Student: The target is a DUF5615 domain-containing protein from Betaproteobacteria, and the binder is a 70-residue minibinder.

Target sequence: MKILLDQGLPRTLATLLREIGWDVQHVSERGMSKAQDIAIIALAQKEQRMVVTLDADFHAHLAVSEAIGPSVLRIRMEGQKAEHLAPLIINVLSIAKDEINQGAMITLAKGKVHIKLLPISK

Starting design: HMSYFEKYIKYSSKSELKKIRKFLSEMAPEAWKIYRESRDEFYLKLFKKTKRHMKEVFAEMEKRGIDINQ

Folding the sequences together gives this model.
């Protein structure tokens, strides 16, 4: 699993997910702590990474461009510790490998998970 | 052979185990509901995995003597 975490997520979440053997980087580890969503999307596309974010704007960017990637997991929960987020991300993404490889938008909100295959419409 | 989820939760605090259990207990029935309504196999996979991980959380809590019902 190859993942890029945006600025909204804890840096320690990348460390925790790397411990299970996933290839996870935080944008701060790439010198991109202040990068715009477009730049994060471009890096994720180049390196075949999915993006994990709290931000609704990734949905809008993918819809407008009709992109088939990168895949995105949007977490609609704020103020959560990395130790709580990690097992939830493992739970959801462990069964989504094929969908992520094809291009998907996944939303996680308080026990609800939704998936839409890319491209998505506005 | 232990799953990555099972290996991860062995180092979770009691407080985190309780939060994870509660979250998964809400996720499994929602995934099942969406599967019944849509017949999208993704949600059946999610339901089954979430139930398996719930069993792993219960087993870890039981191993530590954490009271599940109090």
């Amino acid at each position: 699993m190859k993942i890029l975490l945006d600025q909204g997520l804890p840096r320690t979440l990348a460390t925790l997910l790397r411990e299970i053997g996933w290839d996870v980087q935080h944008v701060s580890e790439r010198g991109m702590s202040k990068a715009q969503d477009i730049a994060i999307i471009a890096l994720a596309q180049k390196e075949q990474r999915m993006v994990v974010t709290l931000d609704a704007d990734f949905h809008a960017h993918l819809a407008v461009s009709e992109a088939i990637g990168p895949s995105v997991l949007r977490i609609r929960m704020e103020g959560q510790k990395a130790e709580h987020l990690a097992p939830l991300i493992i739970n959801v993404l462990s069964i989504a490998k094929d969908e992520i490889n094809q291009g998907a938008m996944i939303t996680l909100a308080k026990g609800k998970v939704h998936i839409k295959l890319l491209p998505i419409s506005k | 052979h232990m799953s990555y989820f099972e290996k991860y939760i062995k180092y979770s605090s009691k407080s985190e185990l309780k939060k994870i259990r509660k979250f998964l207990s809400e996720m499994a029935p929602e995934a099942w509901k969406i599967y019944r309504e849509s017949r999208d196999e993704f949600y059946l996979k999610l339901f089954k995995k979430t139930k398996r991980h719930m069993k792993e959380v219960f087993a870890e809590m039981e191993k530590r003597g954490i009271d599940i019902n109090q």

How does the design sit?

Tutor: Every structure and outcome here is computed, not measured. In binder helix 1, Phe5 and Tyr8 cover the target's Pro87 and Ile90. Helix 2 lays Phe23 against target Leu88, and Met27 against target Val92, Gly111 and Val113. Helix 3 sets Phe42 and Leu46 around target Ile95, while its Thr50 and His53 hydrogen-bond to target Asn91. This design is our reference until a candidate beats it.

Student: What does the swap Phe23→Trp do in helix 2?

Tutor: Predicted binding is about the same, so the reference stays. The larger ring keeps the target's Met77 and Leu88 and reaches Gln80, but leaves Leu108, Lys110 and Gly111. It seems to trade one patch for another.

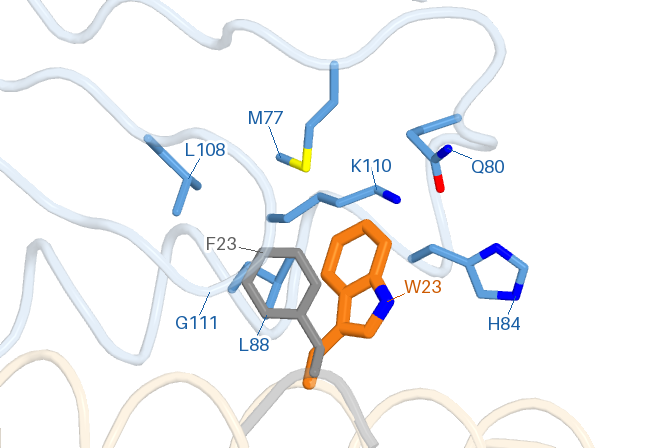
Phe23→Trp near target Met77, Gln80 and Leu88, with the old side chain gray, the new one orange and target residues blue. Throughout, dashed lines are the polar contacts of just the one model drawn; only those that persist from model to model count as bonds in the text.

Student: And Phe42→Tyr, in helix 3?

Tutor: That candidate is far less likely to bind, by the model. Phe42 nestles among the target's Ile95, Ala96, Glu99, Val113 and Ile115, whereas the tyrosine version has no reliable placement. The mostly greasy pocket probably lacks room or a partner for the hydroxyl.

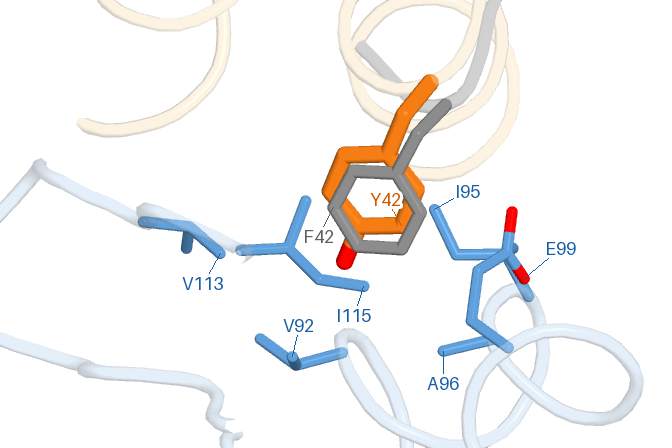
Phe42→Tyr with target Ile95, Ala96, Val113 and Ile115.

Student: How about Lys19→Arg?

Tutor: The model sees no real change, and the swap is not kept. Lysine only grazes the target's His84, while arginine rests against it and forms a hydrogen bond. Such a bond may earn little where water competes for it.

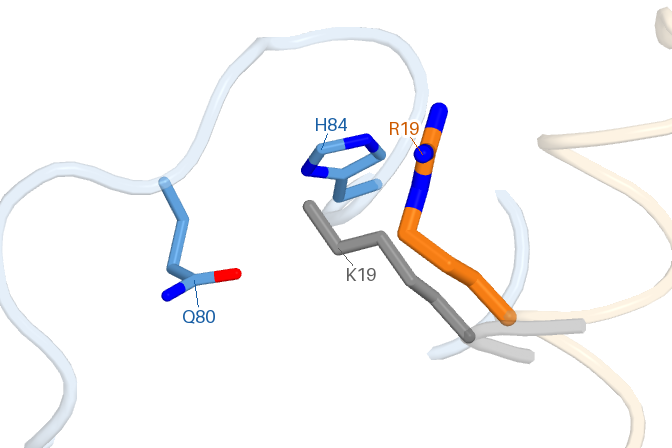
Lys19→Arg beside target Gln80 and His84.

Student: What about Tyr8→Phe in helix 1?

Tutor: It is predicted to bind about as tightly as the reference, which stands. The hydrogen bond to the backbone of target Glu83 goes, but the ring still covers the target's Leu16, Ala86, Pro87 and Ile90 and now meets its Ile20. The ring appears to matter more than the hydroxyl.

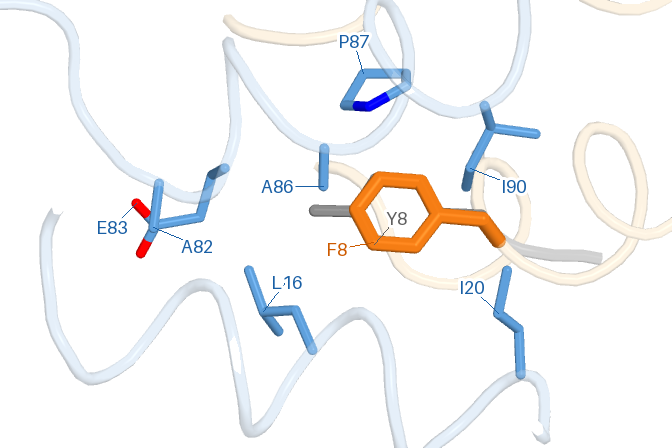
Tyr8→Phe among target Leu16, Ile20, Glu83, Pro87 and Ile90.

Student: Suppose Leu24→Phe, Phe42→Asp and Leu46→Ile come together.

Tutor: Much weaker binding is predicted. Asp42 gives up the pocket packing and puts a negative charge near the target's Glu99. Ile46 loses target Val92, while Phe24 adds target Leu88. The aspartate is the natural suspect, though the swaps are not separated.

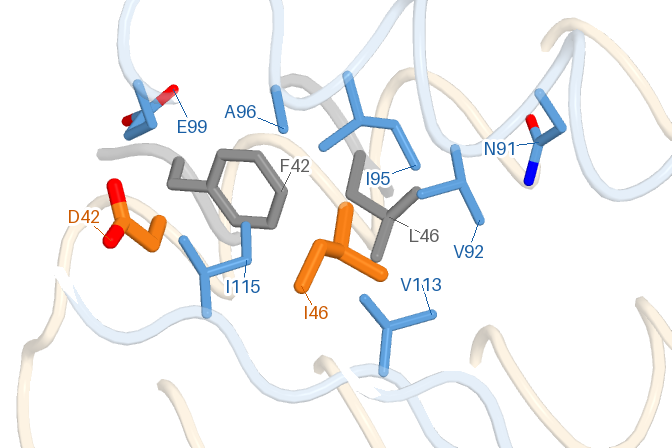
Phe42→Asp and Leu46→Ile near target Val92, Ile95 and Glu99.

Student: What does Glu26→Tyr do in helix 2?

Tutor: By the model, it makes binding far less likely. Either side chain merely brushes the target's Gly111. The binder's Met27 loses target Val92, and its Glu16 nears the like-charged target Glu83, but these small shifts do not explain so large a drop.

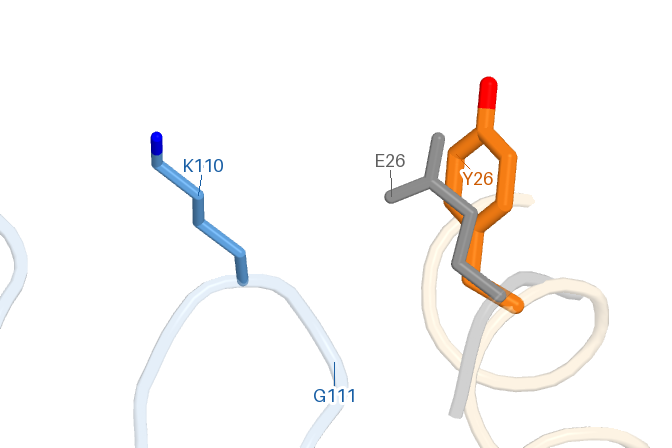
Glu26→Tyr next to target Lys110 and Gly111.

Student: And Phe23→Trp combined with Phe42→Leu and Lys49→Ile?

Tutor: This candidate is predicted to bind more weakly. Leu42 keeps the target's Ile95, Glu99 and Ile115 but misses Ala96 and Val113. Ile49 meets target Ile95 as lysine does, and the binder's Lys45 loses its backbone hydrogen bond there. Since Trp23 alone is neutral, an underfilled pocket at position 42 is a plausible cause.

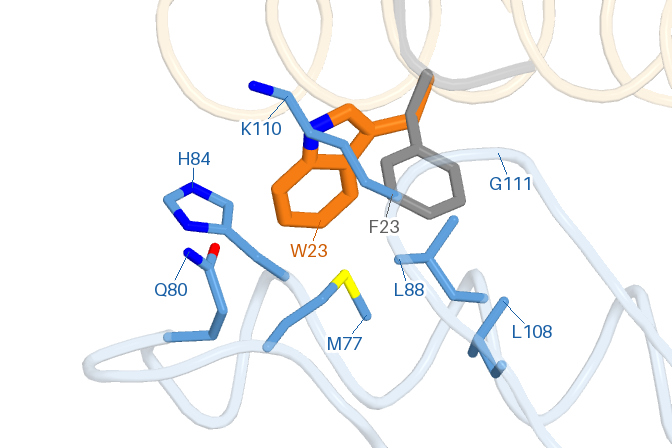
Phe23→Trp with target Gln80, His84 and Leu88.

Student: What happens with Met27→His?

Tutor: Binding becomes much less likely, by the model. Methionine lies across the target's Val92, Gly111 and Val113; with histidine, no convincing complex emerges. A rigid, polar ring probably suits that nonpolar surface less than a flexible chain does.

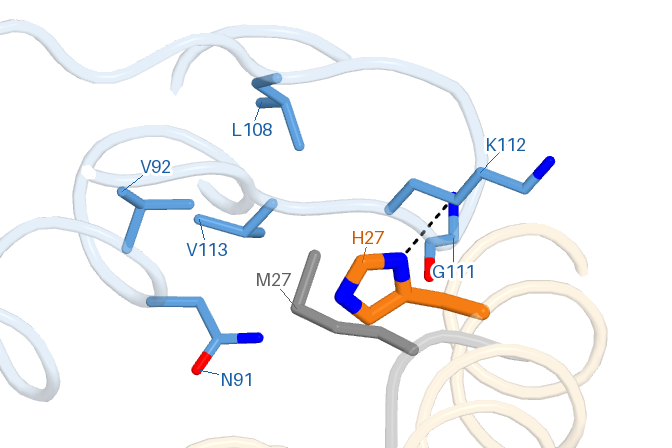
Met27→His near target Val92, Gly111 and Val113.

Student: How do Phe23→Ile, Met27→Leu and Asp40→Val fare together?

Tutor: They are predicted to weaken binding greatly. Of the phenylalanine's broad patch, Ile23 retains just target Leu88. Leu27 exchanges target Val92 for Lys112, and Val40, in a loop, loses a faint touch on target Ile115. Branched side chains may fit poorly along helix 2, but no single swap can be blamed.

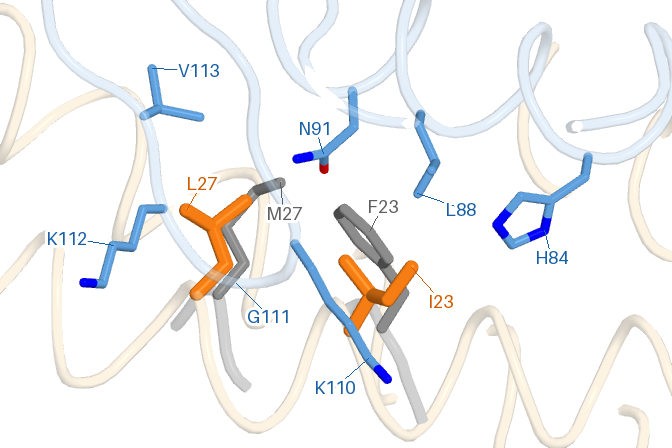
Phe23→Ile and Met27→Leu beside target Leu88, Gly111, Lys112 and Val113.

Student: What about Phe42→Lys?

Tutor: It is far less likely to bind, by the model, and no dependable pose remains. Lysine could in principle pair with the target's Glu99, but burying its charge among target Ile95, Val113 and Ile115 is presumably too costly.

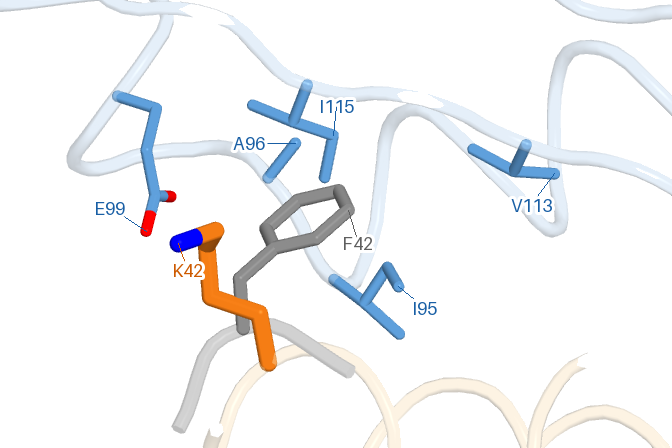
Phe42→Lys among target Ile95, Glu99, Val113 and Ile115.

Student: And Tyr4→Asp, in helix 1?

Tutor: Tighter binding is predicted, and this becomes the reference. Tyrosine leans only on the target's Ile20. Aspartate keeps that contact and adds packing and a hydrogen bond with target Trp22, whose ring NH is a natural partner for a carboxylate. That bond plausibly drives the gain, even as the binder's Phe23 slips off target Leu108 and Gly111.

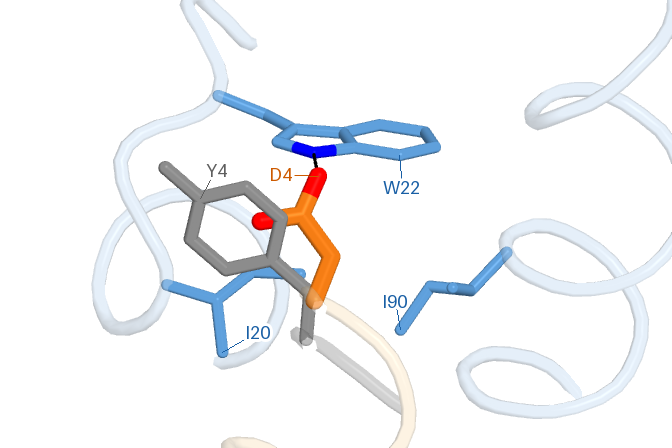
Tyr4→Asp with target Ile20 and Trp22.

Student: With Asp4 in place, what does Glu26→Ala do?

Tutor: It leaves predicted binding essentially level and is not carried forward. Alanine, like glutamate, hardly reaches the target's Gly111, so the glutamate seems dispensable. Binder Met27 loses target Val92 here too, making that loss a poor explanation for the Tyr26 result.

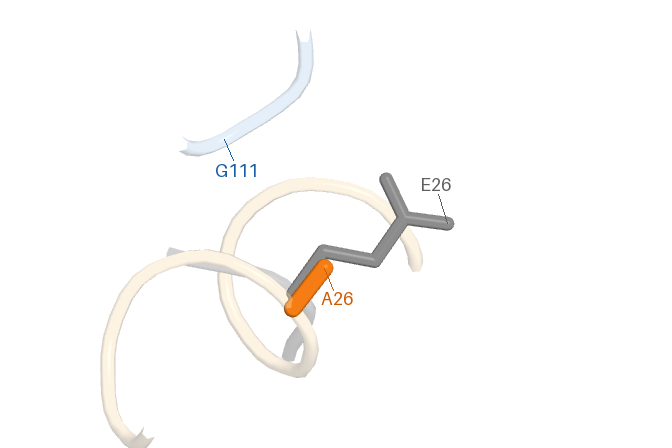
Glu26→Ala beside target Gly111.

Student: How about Lys45→Gln, in helix 3?

Tutor: The candidate is predicted to bind more weakly. Lysine lies along the target's Ile95, hydrogen-bonds to its backbone and forms a salt bridge with target Glu99. Glutamine, shorter and uncharged, only skims Ile95, so both reach and charge probably count.

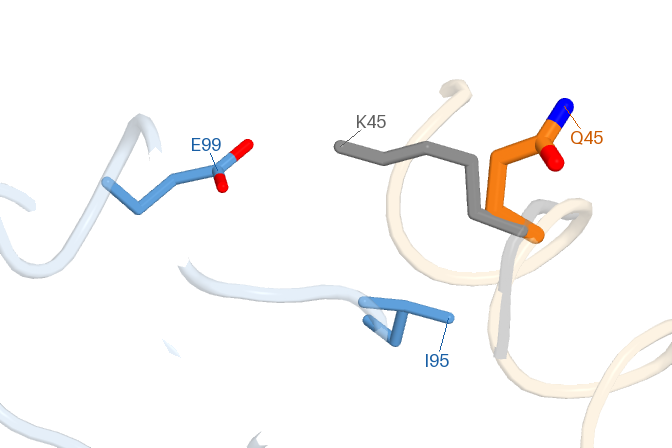
Lys45→Gln near target Ile95 and Glu99.

Student: Suppose we combine Phe5→Met, Tyr8→Phe and Phe23→Met.

Tutor: That candidate is more likely to bind, by the model, and takes over as the reference. Met5 still covers the target's Pro87 and Ile90. Phe8 gives up the hydrogen bond to target Glu83 but packs against that residue and Leu16. Met23 holds target Leu88 and trades Met77 for His84. Elsewhere, binder Lys7 gains target Ile20, while binder Met27 leaves target Val92 and Val113. Flexible methionines may let the helices settle better, but the credit belongs to the set.

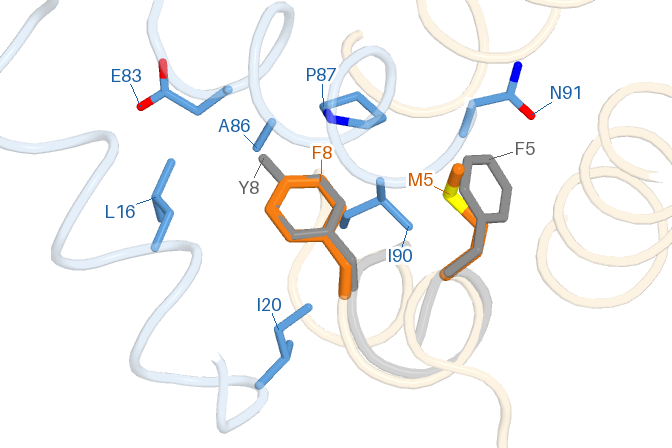
Tyr8→Phe and Phe5→Met with target Leu16, Glu83, Pro87 and Ile90.

Student: What about Glu30→Leu, Tyr43→Thr and Lys45→Glu?

Tutor: The model finds binding far less likely and cannot place the binder with confidence. In the reference, Glu30 lies against the target's Gly111 and Lys112, and Tyr43 covers target His114 and Ile115, hydrogen-bonding to the latter's backbone. Glu45 would also turn the salt bridge with target Glu99 into repulsion. Any of these could contribute.

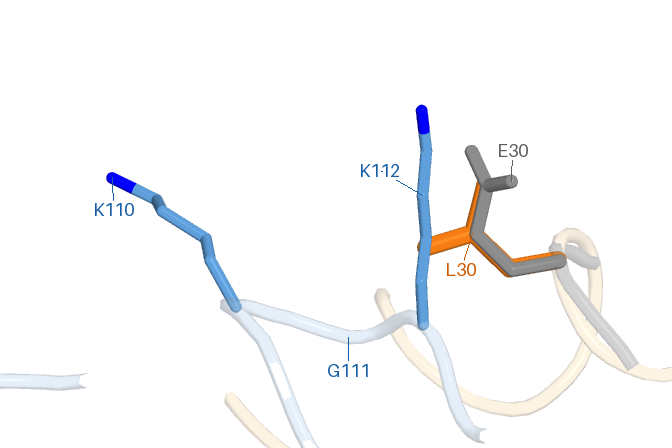
Glu30→Leu, laid onto the earlier design's pose, near target Lys110, Gly111 and Lys112.

Student: And Lys7→Arg with Ile20→Leu and Leu24→Ala?

Tutor: Predicted binding is much weaker. Arg7 adds a hydrogen bond to the backbone of the target's Ile20, and the binder's Leu20 still meets target Pro87. However, Ala24 no longer reaches target Asn91, and binder Phe8 loses target Leu16 and Glu83. The lost packing may outweigh the new bond.

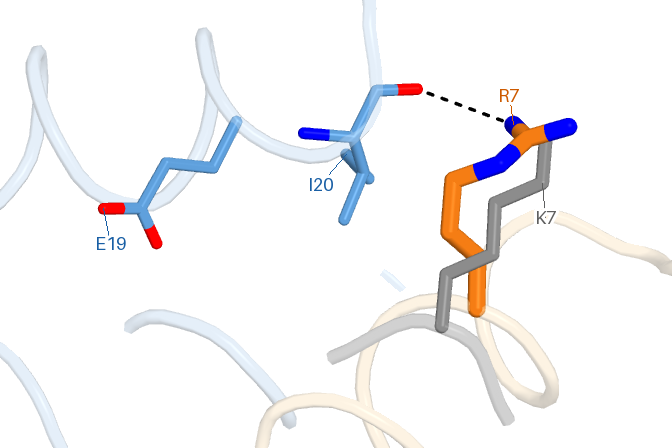
Lys7→Arg beside target Glu19 and Ile20.

Student: What comes of Met27→Val, Leu46→Pro and Lys49→Ser?

Tutor: This candidate is predicted to bind far more weakly. Val27 keeps target Gly111, and Ser49 gains hydrogen bonds to target Asn91 and Ser94. But Pro46 loses target Val113, and binder Phe42 comes away from target Ile95 and Ala96. Proline lacks the backbone NH that a helix relies on, so it may distort helix 3.

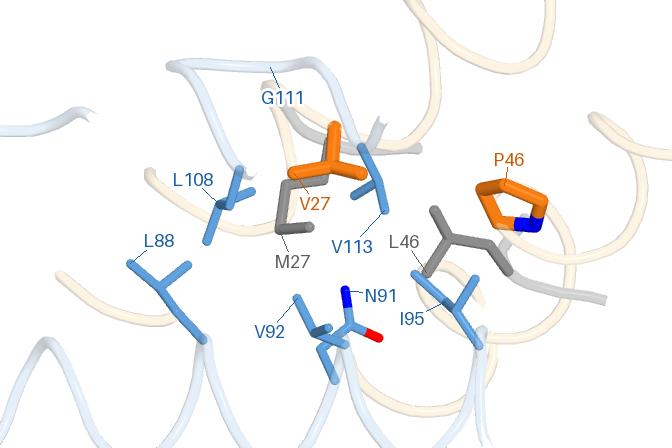
Met27→Val and Leu46→Pro near target Ile95, Gly111 and Val113.

Student: How about Phe8→Leu, Met27→His and Phe42→Val?

Tutor: By the model, binding is much less likely, with no trustworthy pose. The swaps remove the rings covering target Pro87 and Ile95. His27 alone has a similar effect in the starting design, so this says little about Leu8 or Val42 individually.

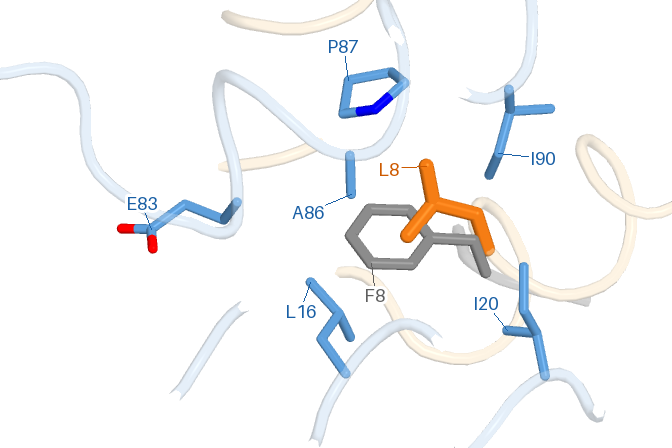
Phe8→Leu among target Leu16, Ala86, Pro87 and Ile90.

Student: Which design comes out best overall?

Tutor: The one carrying Tyr4→Asp, Phe5→Met, Tyr8→Phe and Phe23→Met. It is predicted to bind far more tightly than the start, and its interface is modelled with confidence.

Final design: HMSDMEKFIKYSSKSELKKIRKMLSEMAPEAWKIYRESRDEFYLKLFKKTKRHMKEVFAEMEKRGIDINQ

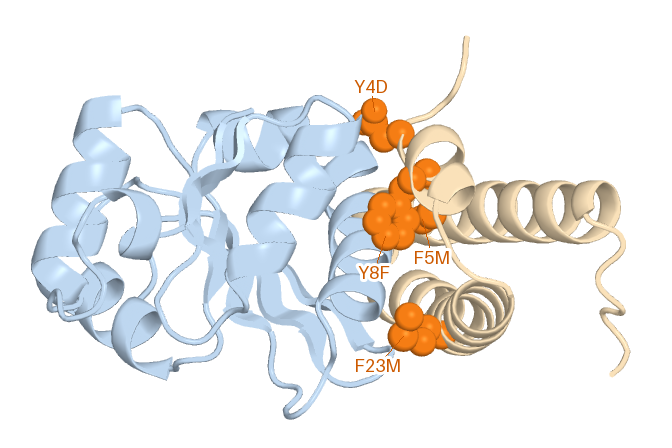
The whole final complex, with the target pale blue, the binder pale orange and side chains that differ from the start as orange spheres.

Student: So what does this target want from a binder?

Tutor: The predictions favor nonpolar cover for its helical face and the neighboring strand, with polar partners at the edges. On binder helix 3, that means Phe42 in the pocket by target Ile95 and Ile115, and a long, positive Lys45 for target Glu99. Leu46, Tyr43 and the hydrogen bonds from Thr50 and His53 to target Asn91 persist, though none is tested alone.

On helix 1, they favor Asp4 facing target Trp22, and an aromatic ring at position 8 beside Met5, over target Pro87 and Ile90. On helix 2, Met27 stays, while position 23 accepts methionine or an aromatic ring against target Leu88.

They disfavor a hydroxyl or charge at binder position 42, histidine at 27, tyrosine at 26 and removal of Lys45, and probably proline within helix 3. Extra hydrogen bonds do not rescue predicted binding in the candidates that lose key packing.